Substitutions in a minibinder against an M15 family peptidase

Target, an M15 family peptidase: MEKSANGWPASADPEAIEIVRKRVPGTDLKLRVAKPVAPLLVGFAAEFHKLVEPIDESKTLDDWGYCYRKLRGSNTIVSNHSSGTAIDLNATQHPLGAIGTFNEEQVRVINRLCRKYGLRWGGNYRNRKDEMHFEIALNAVQVETLIRGLEMETDEIEPEKTDQDSARGGGFLGARRA

Starting minibinder: QLDPAIFARFSPESLAYFVEKQLEHSDDKEAVKAAARSLFRRLGVTVEELVGADGLSDDDRATLRDIMR

Predicted structure:
């Protein structure tokens, strides 16, 4: 199977690579992304919306994920959008090749979120900058490990076990406020 | 559909990229081509400027020529 630049399976047939349509929490935006990476790309987009700038506010569609196309400047290598492992956000505000379209605080947050979600930001490319663009920078094993770690970051007090644990005296009883 | 005020500061390369993405995500490709043609005309961008941008694939150039026909 063809692979995109970041090494993920790519196809012109979205069903062949499990492209799913996922709503970004806090918006009406649905992104088309590969199922194995959806928690990372969608989770990033949701926090980008809250912490960097709102998405899904343009009258012109300018937030998207999967599409099958060659990597810019190549006739043979397909882009990471072709594997469903890349998204563009607020493309009307961050045109290809434009530099400094985010302020310094936004850049700090973007870099922190990219580290959290295992992404590479197109504004950090060595050559032509692409500040709208965010892509998976991890392989499938690293992605699976990261998703599990993020799910474990939810701090919830475990419910009290029933009295059927009678071999053990006591335990956490009653509700505690979170 | 495509508001020229939003795109006035886009380079020809950025315009070409954005229109390619609109085509890839649209169910009505002819409507996108017509909107793009109108946008390019209103911005005063020529086909030579669009296809002459660095970093375009041959497929990108063919699409832009088709839009501007």
């Amino acid at each position: 199977m063809e692979k995109s630049a970041n090494g993920w399976p790519a196809s012109a047939d979205p069903e062949a690579i499990e492209i799913v349509r996922k709503r970004v929490p806090g918006t009406d935006l649905k992104l088309r992304v590969a199922k194995p990476v959806a928690p990372l790309l969608v989770g990033f987009a949701a926090e980008f919306h809250k912490l960097v700038e709102p998405i899904d506010e343009s009258k012109t569609l300018d937030d998207w994920g999967y599409c099958y196309r060659k990597l810019r400047g190549s006739n043979t290598i397909v882009s990471n959008h072709s594997s469903g492992t890349a998204i563009d956000l607020n493309a009307t505000q961050h045109p290809l090749g434009a530099i400094g379209t985010f302020n310094e605080e936004q850049v700090r947050v973007i870099n922190r979120l990219c580290r959290k979600y295992g992404l590479r930001w197109g504004g950090n490319y060595r050559n032509r900058k692409d500040e709208m663009h965010f892509e998976i920078a991890l392989n499938a094993v690293q992605v699976e490990t990261l998703i599990r770690g993020l799910e474990m970051e939810t701090d919830e007090i475990e419910p009290e076990k029933t009295d059927q644990d009678s071999a053990r005296g006591g335990g956490f009883l009653g509700a505690r406020r979170a | 559909q495509l508001d020229p005020a939003i795109f006035a500061r886009f380079s020809p390369e950025s315009l070409a990229y954005f229109v390619e993405k609109q085509l890839e995500h649209s169910d009505d490709k002819e409507a996108v081509k017509a909107a793009a043609r109108s946008l390019f005309r209103r911005l005063g961008v020529t086909v030579e400027e669009l296809v002459g941008a660095d970093g375009l694939s041959d497929d990108d150039r063919a699409t832009l020529r088709d839009i501007m026909r």

All structures and binding effects described here are computed predictions, not measurements.

1. With p.Lys21Asn, in the binder's second helix, predicted affinity increases. Lys21 forms a salt bridge with target Asp88 and a hydrogen bond with target His81. Asn21 trades these for hydrogen bonds to target Trp64 and Arg69 while still resting against the tryptophan, and the backbone of binder Asp54 gains a hydrogen bond to target Arg72. A short, neutral amide appears to suit this site, and the variant becomes the current lead.

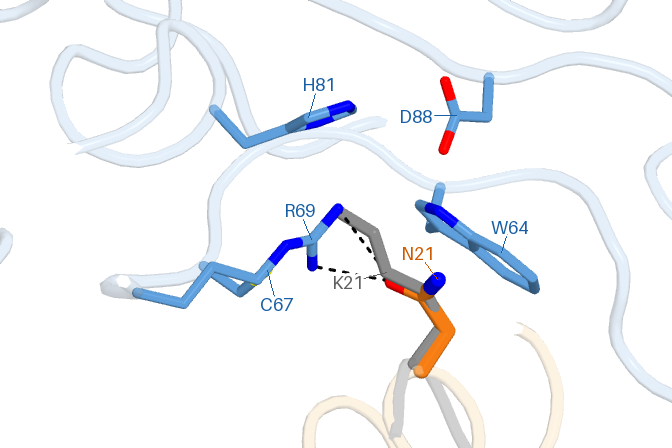
The p.Lys21Asn site, with the old side chain in gray, the new one in orange and target Trp64, Arg69, His81 and Asp88 in blue. Only one of the repeated predictions is pictured each time, with dashes for its possible hydrogen bonds; only those that persist from model to model count as bonds in the text.

2. The substitution p.Glu24Pro, a turn further along, sharply reduces predicted binding. Glu24 lies against target Cys67, whereas the variant cannot be placed reliably on the target. Proline lacks a backbone amide hydrogen and probably disturbs the helix.

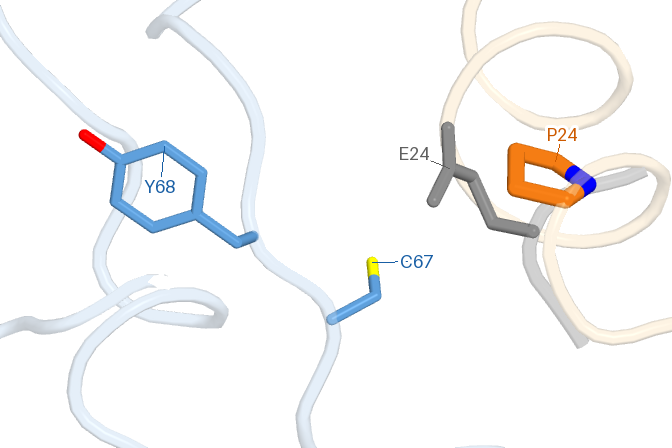
The p.Glu24Pro variant overlaid on the earlier design's pose, beside target Cys67 and Tyr68.

3. In a binder loop, p.Gly55Asp is predicted to be neutral. Gly55 only grazes target Arg72 and Gly73, while Asp55 forms a salt bridge with target Arg128. Binder Glu20 also pairs with target Arg72, but binder Asp54 loses its backbone hydrogen bond to that arginine. The gains and the loss may cancel, and Gly55 stays.

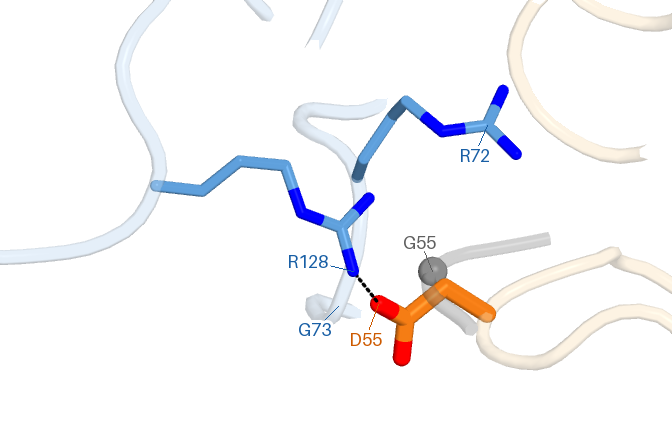
The p.Gly55Asp site with target Arg72, Gly73 and Arg128.

4. Computed binding goes down with p.Tyr17Asp/p.Gln22Arg, both in the second helix. In the current lead, Tyr17 hydrogen-bonds to target Arg69 and Asp88 and nestles among target Arg69, Arg72, Leu96 and Met132. Gln22 hydrogen-bonds to the backbone of target Leu61. The variant has no dependable modelled placement, and neither substitution can be blamed alone.

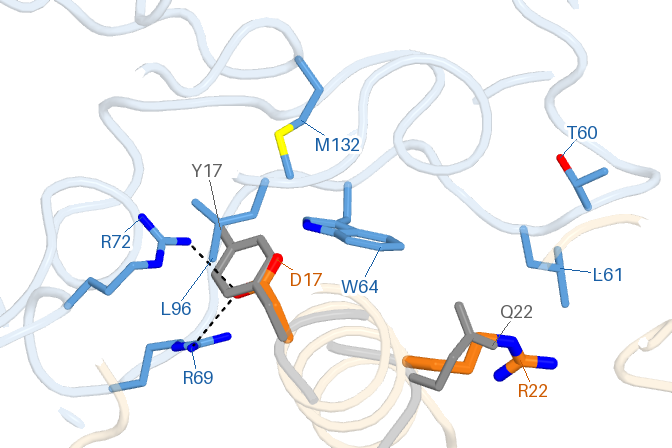
The p.Tyr17Asp/p.Gln22Arg sites with target Leu61, Arg69, Arg72, Leu96 and Met132.

5. On its own, p.Tyr17Glu ranks lower than the current lead. Glu17 forms salt bridges with target Arg69 and Arg72 but gives up the ring's contacts with target Leu96 and Met132, and binder Asn21 loses its hydrogen bond to target Trp64. The new carboxylate also sits near target Asp88 and Asp130, so repulsion and lost packing plausibly outweigh the added attraction.

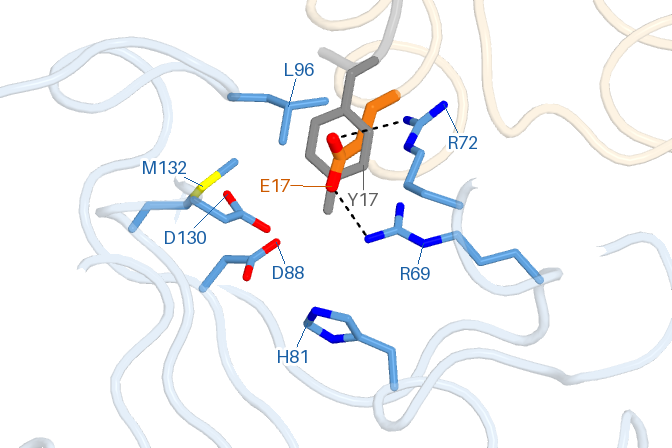
The p.Tyr17Glu site with target Arg69, Arg72, Asp88 and Asp130.

6. With p.Tyr17Asp/p.Glu20Leu, predicted affinity increases greatly. Asp17 replaces the tyrosine's network with a salt bridge to target Arg69 and still touches target Leu96. One helical turn away, Leu20 leans on the same arginine, where Glu20 has no lasting contact. Binder Ser57 now meets target Lys70 and binder Asp58 hydrogen-bonds to target Asn75, although binder Asn21 loses its hydrogen bond to target Trp64. Being shorter than glutamate, aspartate may avoid the nearby target acids, but it also appears in the lower-ranked pair of trial 4, so the credit cannot be divided. Both substitutions enter the current lead.

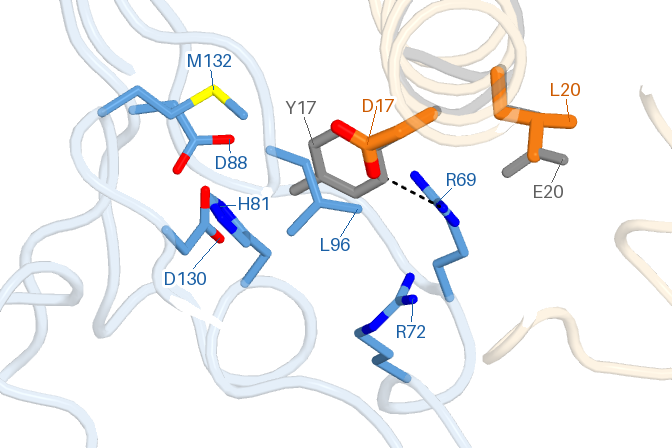
The p.Tyr17Asp/p.Glu20Leu sites with target Arg69, Arg72, Asp88 and Leu96.

7. The substitution p.Glu24Leu is predicted to be beneficial. Leu24 keeps the glutamate's contact with target Cys67 and adds one with target Arg69, while binder Asn21 loses its hydrogen bond to that arginine. Arginine has a hydrocarbon stem beneath its charged tip, so extra nonpolar packing is a plausible source of the gain. Leu24 is carried forward.

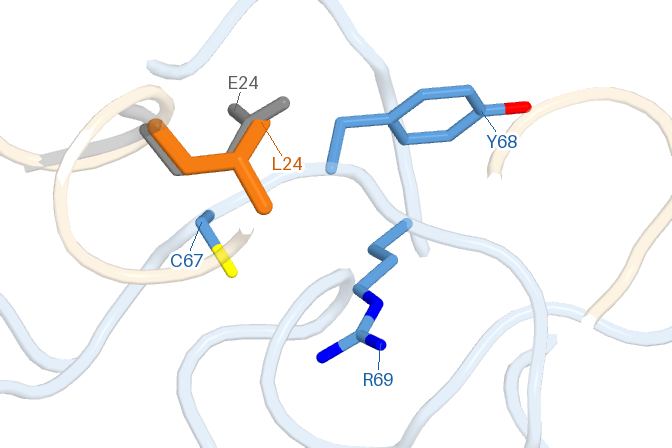
The p.Glu24Leu site with target Cys67, Tyr68 and Arg69.

8. Predicted binding is essentially unchanged by p.Gln22Val. Valine cannot make the glutamine's hydrogen bond to the backbone of target Leu61 and instead rests on target Trp64, while binder His25 gains a hydrogen bond to the backbone of target Tyr66. The exchange looks roughly even, and the current lead keeps Gln22.

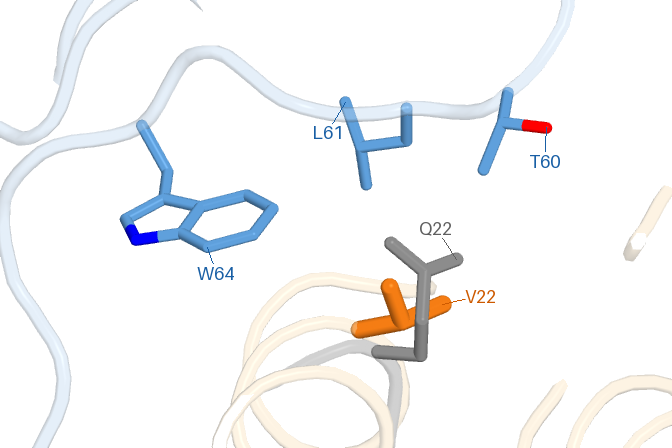
The p.Gln22Val site with target Thr60, Leu61 and Trp64.

9. With p.Asn21Asp, computed binding goes down steeply. Both side chains touch target Trp64, and Asp21 even adds a salt bridge to target Arg69, but it brings negative charge close to target Asp88. Because the shape hardly changes, that repulsion is the likely cause.

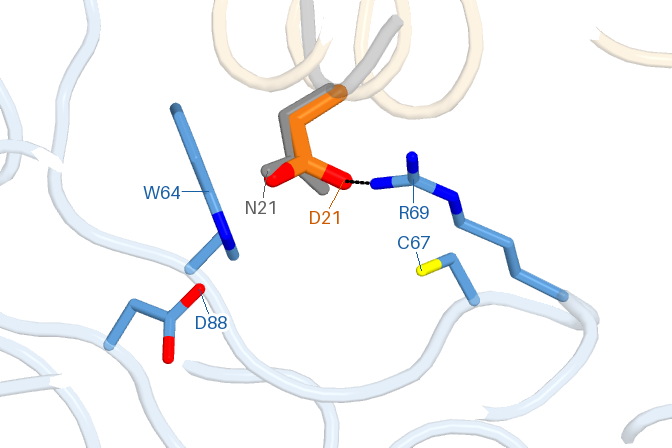
The p.Asn21Asp site with target Trp64, Arg69 and Asp88.

10. The variant carrying p.Asp17Trp ranks far lower. Trp17 lies against target Arg72 and Leu96 but forfeits the salt bridge to target Arg69. Binder Glu13, Leu20 and Asp54 lose their respective contacts with target Leu96, Arg69 and Arg72, while binder Leu2 reaches target Thr60 and binder Asn21 regains its hydrogen bond to target Arg69. The bulky indole seems to unsettle its neighbors, and Asp17 stays.

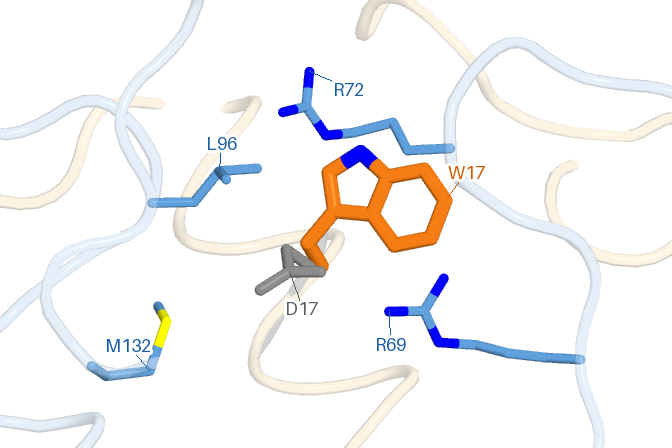
The p.Asp17Trp site with target Arg69, Arg72, Leu96 and Met132.

11. Next door in the helix, p.Phe18Arg is predicted to be strongly deleterious. Phe18 fits among target Thr60, Asp62, Trp64, Ala91 and Thr92, and with arginine there no trustworthy complex emerges. A flexible, charged chain presumably cannot replace a flat, nonpolar ring on this patch.

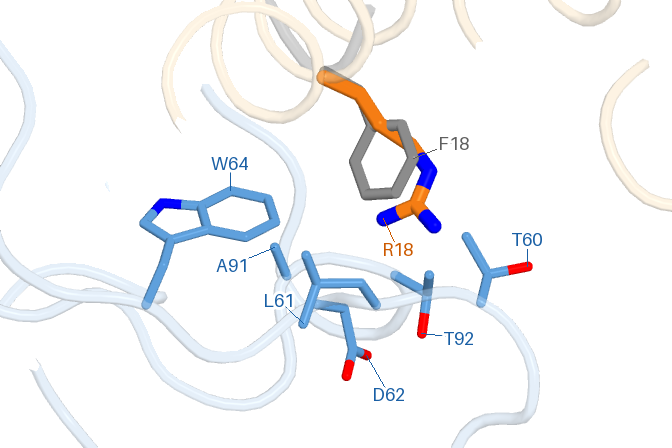
The p.Phe18Arg variant overlaid on the earlier design's pose, with target Thr60, Asp62, Trp64, Ala91 and Thr92.

12. Predicted affinity decreases greatly with p.Asn21Asp/p.His25Arg, both in the second helix. Asn21 touches target Trp64 and His25 spans target Trp64 and Cys67, but where their replacements sit is uncertain. Given trial 9, Asp21 could account for the loss by itself, leaving the effect of Arg25 unresolved.

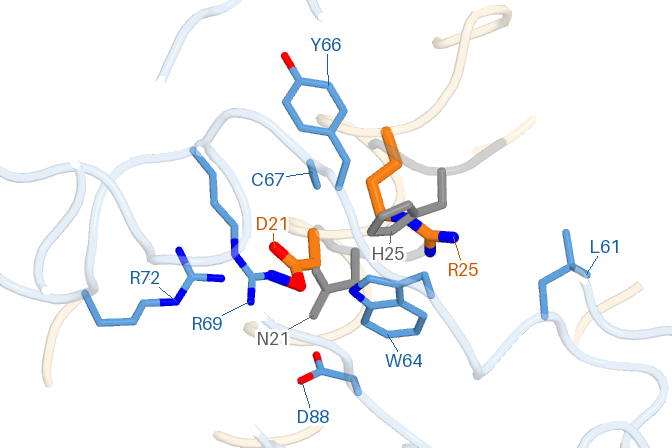
The p.Asn21Asp/p.His25Arg sites with target Trp64, Cys67, Arg69 and Asp88.

13. Near the binder's N terminus, p.Leu2Tyr leaves computed binding about the same. Leu2 only brushes target Thr60, and Tyr2 settles against it, while binder Phe18 loses contact with target Asp62. Extra packing from this loop apparently brings no net benefit, so Leu2 remains.

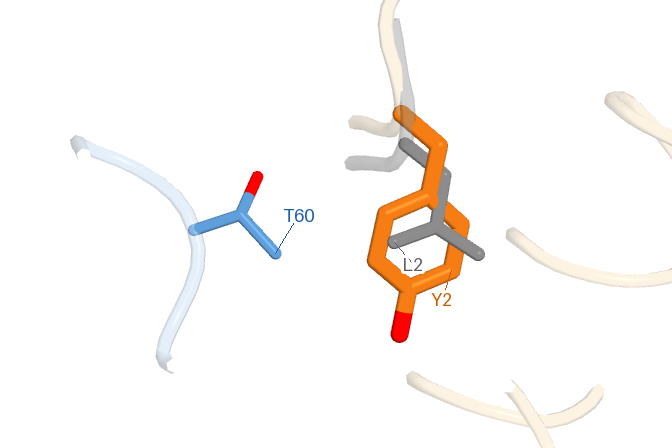
The p.Leu2Tyr site with target Thr60.

14. Early in the second helix, p.Glu13Lys greatly reduces predicted binding. Lys13 still touches target Leu96 but loses the glutamate's salt bridges to target Arg72 and Arg128. Binder Asp17 picks up a salt bridge to target Arg72, and binder Asp54 loses its backbone hydrogen bond there. These arginines seem to call for an acidic partner at position 13.

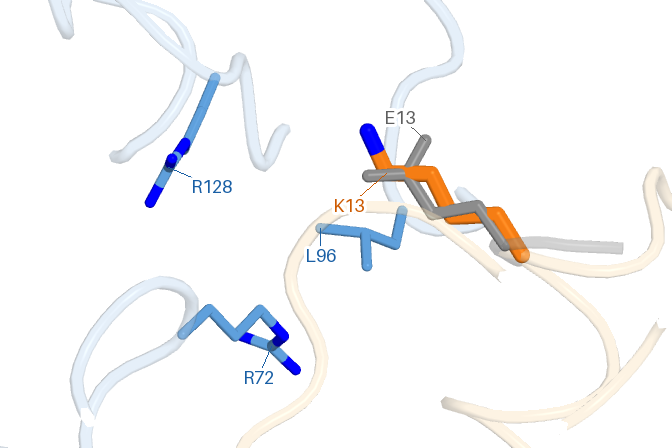
The p.Glu13Lys site with target Arg72, Leu96 and Arg128.

15. The pair p.Leu24Asp/p.Asp58Ala, in the second and fifth helices, ranks far lower. Asp24 still touches target Cys67 and swaps packing against target Arg69 for a salt bridge. Ala58 loses the aspartate's hydrogen bonds to target Asn75 and scarcely reaches it. Although binder Asp17 gains a salt bridge to target Arg72, binder Leu20 and Asp60 disengage from target Arg69, and binder Asp59 from target Lys70. Either substitution, or both, could be responsible.

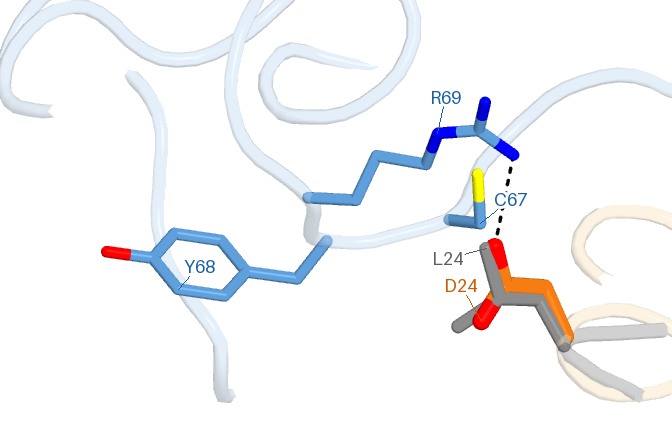
The p.Leu24Asp site with target Cys67, Tyr68 and Arg69.

16. With p.Ser14Phe, in the second helix, predicted affinity decreases sharply. Ser14 hydrogen-bonds to the backbone of target Leu96. Phe14 instead presses against target Ala91, Thr92 and Pro95, and binder Phe18 loses contact with that alanine. The cost probably comes from removing the hydroxyl and crowding an established ring.

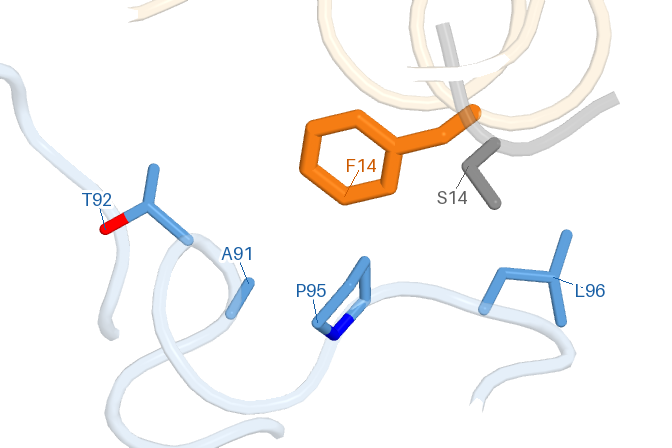
The p.Ser14Phe site with target Ala91, Thr92, Pro95 and Leu96.

17. The substitution p.His25Trp is predicted to be highly deleterious. Trp25 keeps the histidine's contact with target Trp64 but exchanges target Cys67 for target Leu61, and binder Asn21 regains a hydrogen bond to target Arg69. The larger ring may fit poorly, though these contacts do not explain so large a drop.

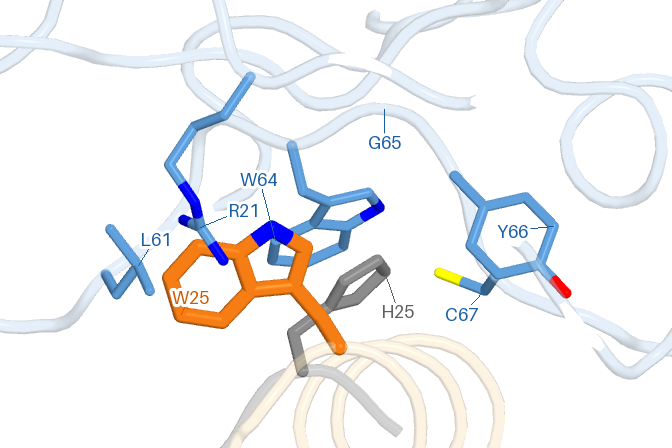
The p.His25Trp site with target Leu61, Trp64 and Cys67.

The best design overall is the lead from trial 7, carrying p.Tyr17Asp/p.Glu20Leu/p.Lys21Asn/p.Glu24Leu. It ranks far higher than the starting design, and its interface is predicted with confidence.

Final minibinder: QLDPAIFARFSPESLADFVLNQLLHSDDKEAVKAAARSLFRRLGVTVEELVGADGLSDDDRATLRDIMR

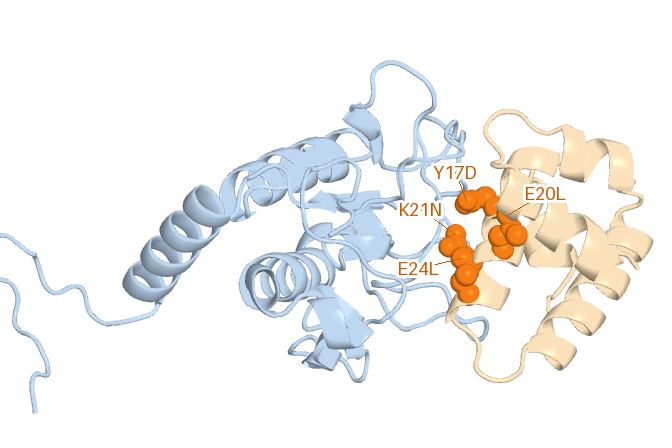
The whole final complex, with the target in pale blue, the binder in pale orange and side chains that differ from the start as orange spheres.

For this target, the predictions favor an interface carried mainly by the binder's second helix. Acids suit positions facing the target's arginines: Glu13 beside target Arg72 and Arg128 and, in combination with Leu20, Asp17 beside target Arg69. Leucines at binder positions 20 and 24 add nonpolar packing against that same arginine. The models also favor a small hydrogen-bonding residue at 14, an aromatic ring at 18, a neutral amide at 21 and histidine over tryptophan at 25. Binder residues 54 to 60 supply further, mostly polar contacts with the target loop from Arg69 to Asn75, while binder positions 2, 22 and 55 tolerate the substitutions tried.

The predictions disfavor proline within the second helix, positive charge at 13 or 18, and bulky replacements at 14, 17 or 25. They also weigh against carboxylates that approach target Asp88, as binder Glu17 and Asp21 do, even when a new salt bridge comes with them.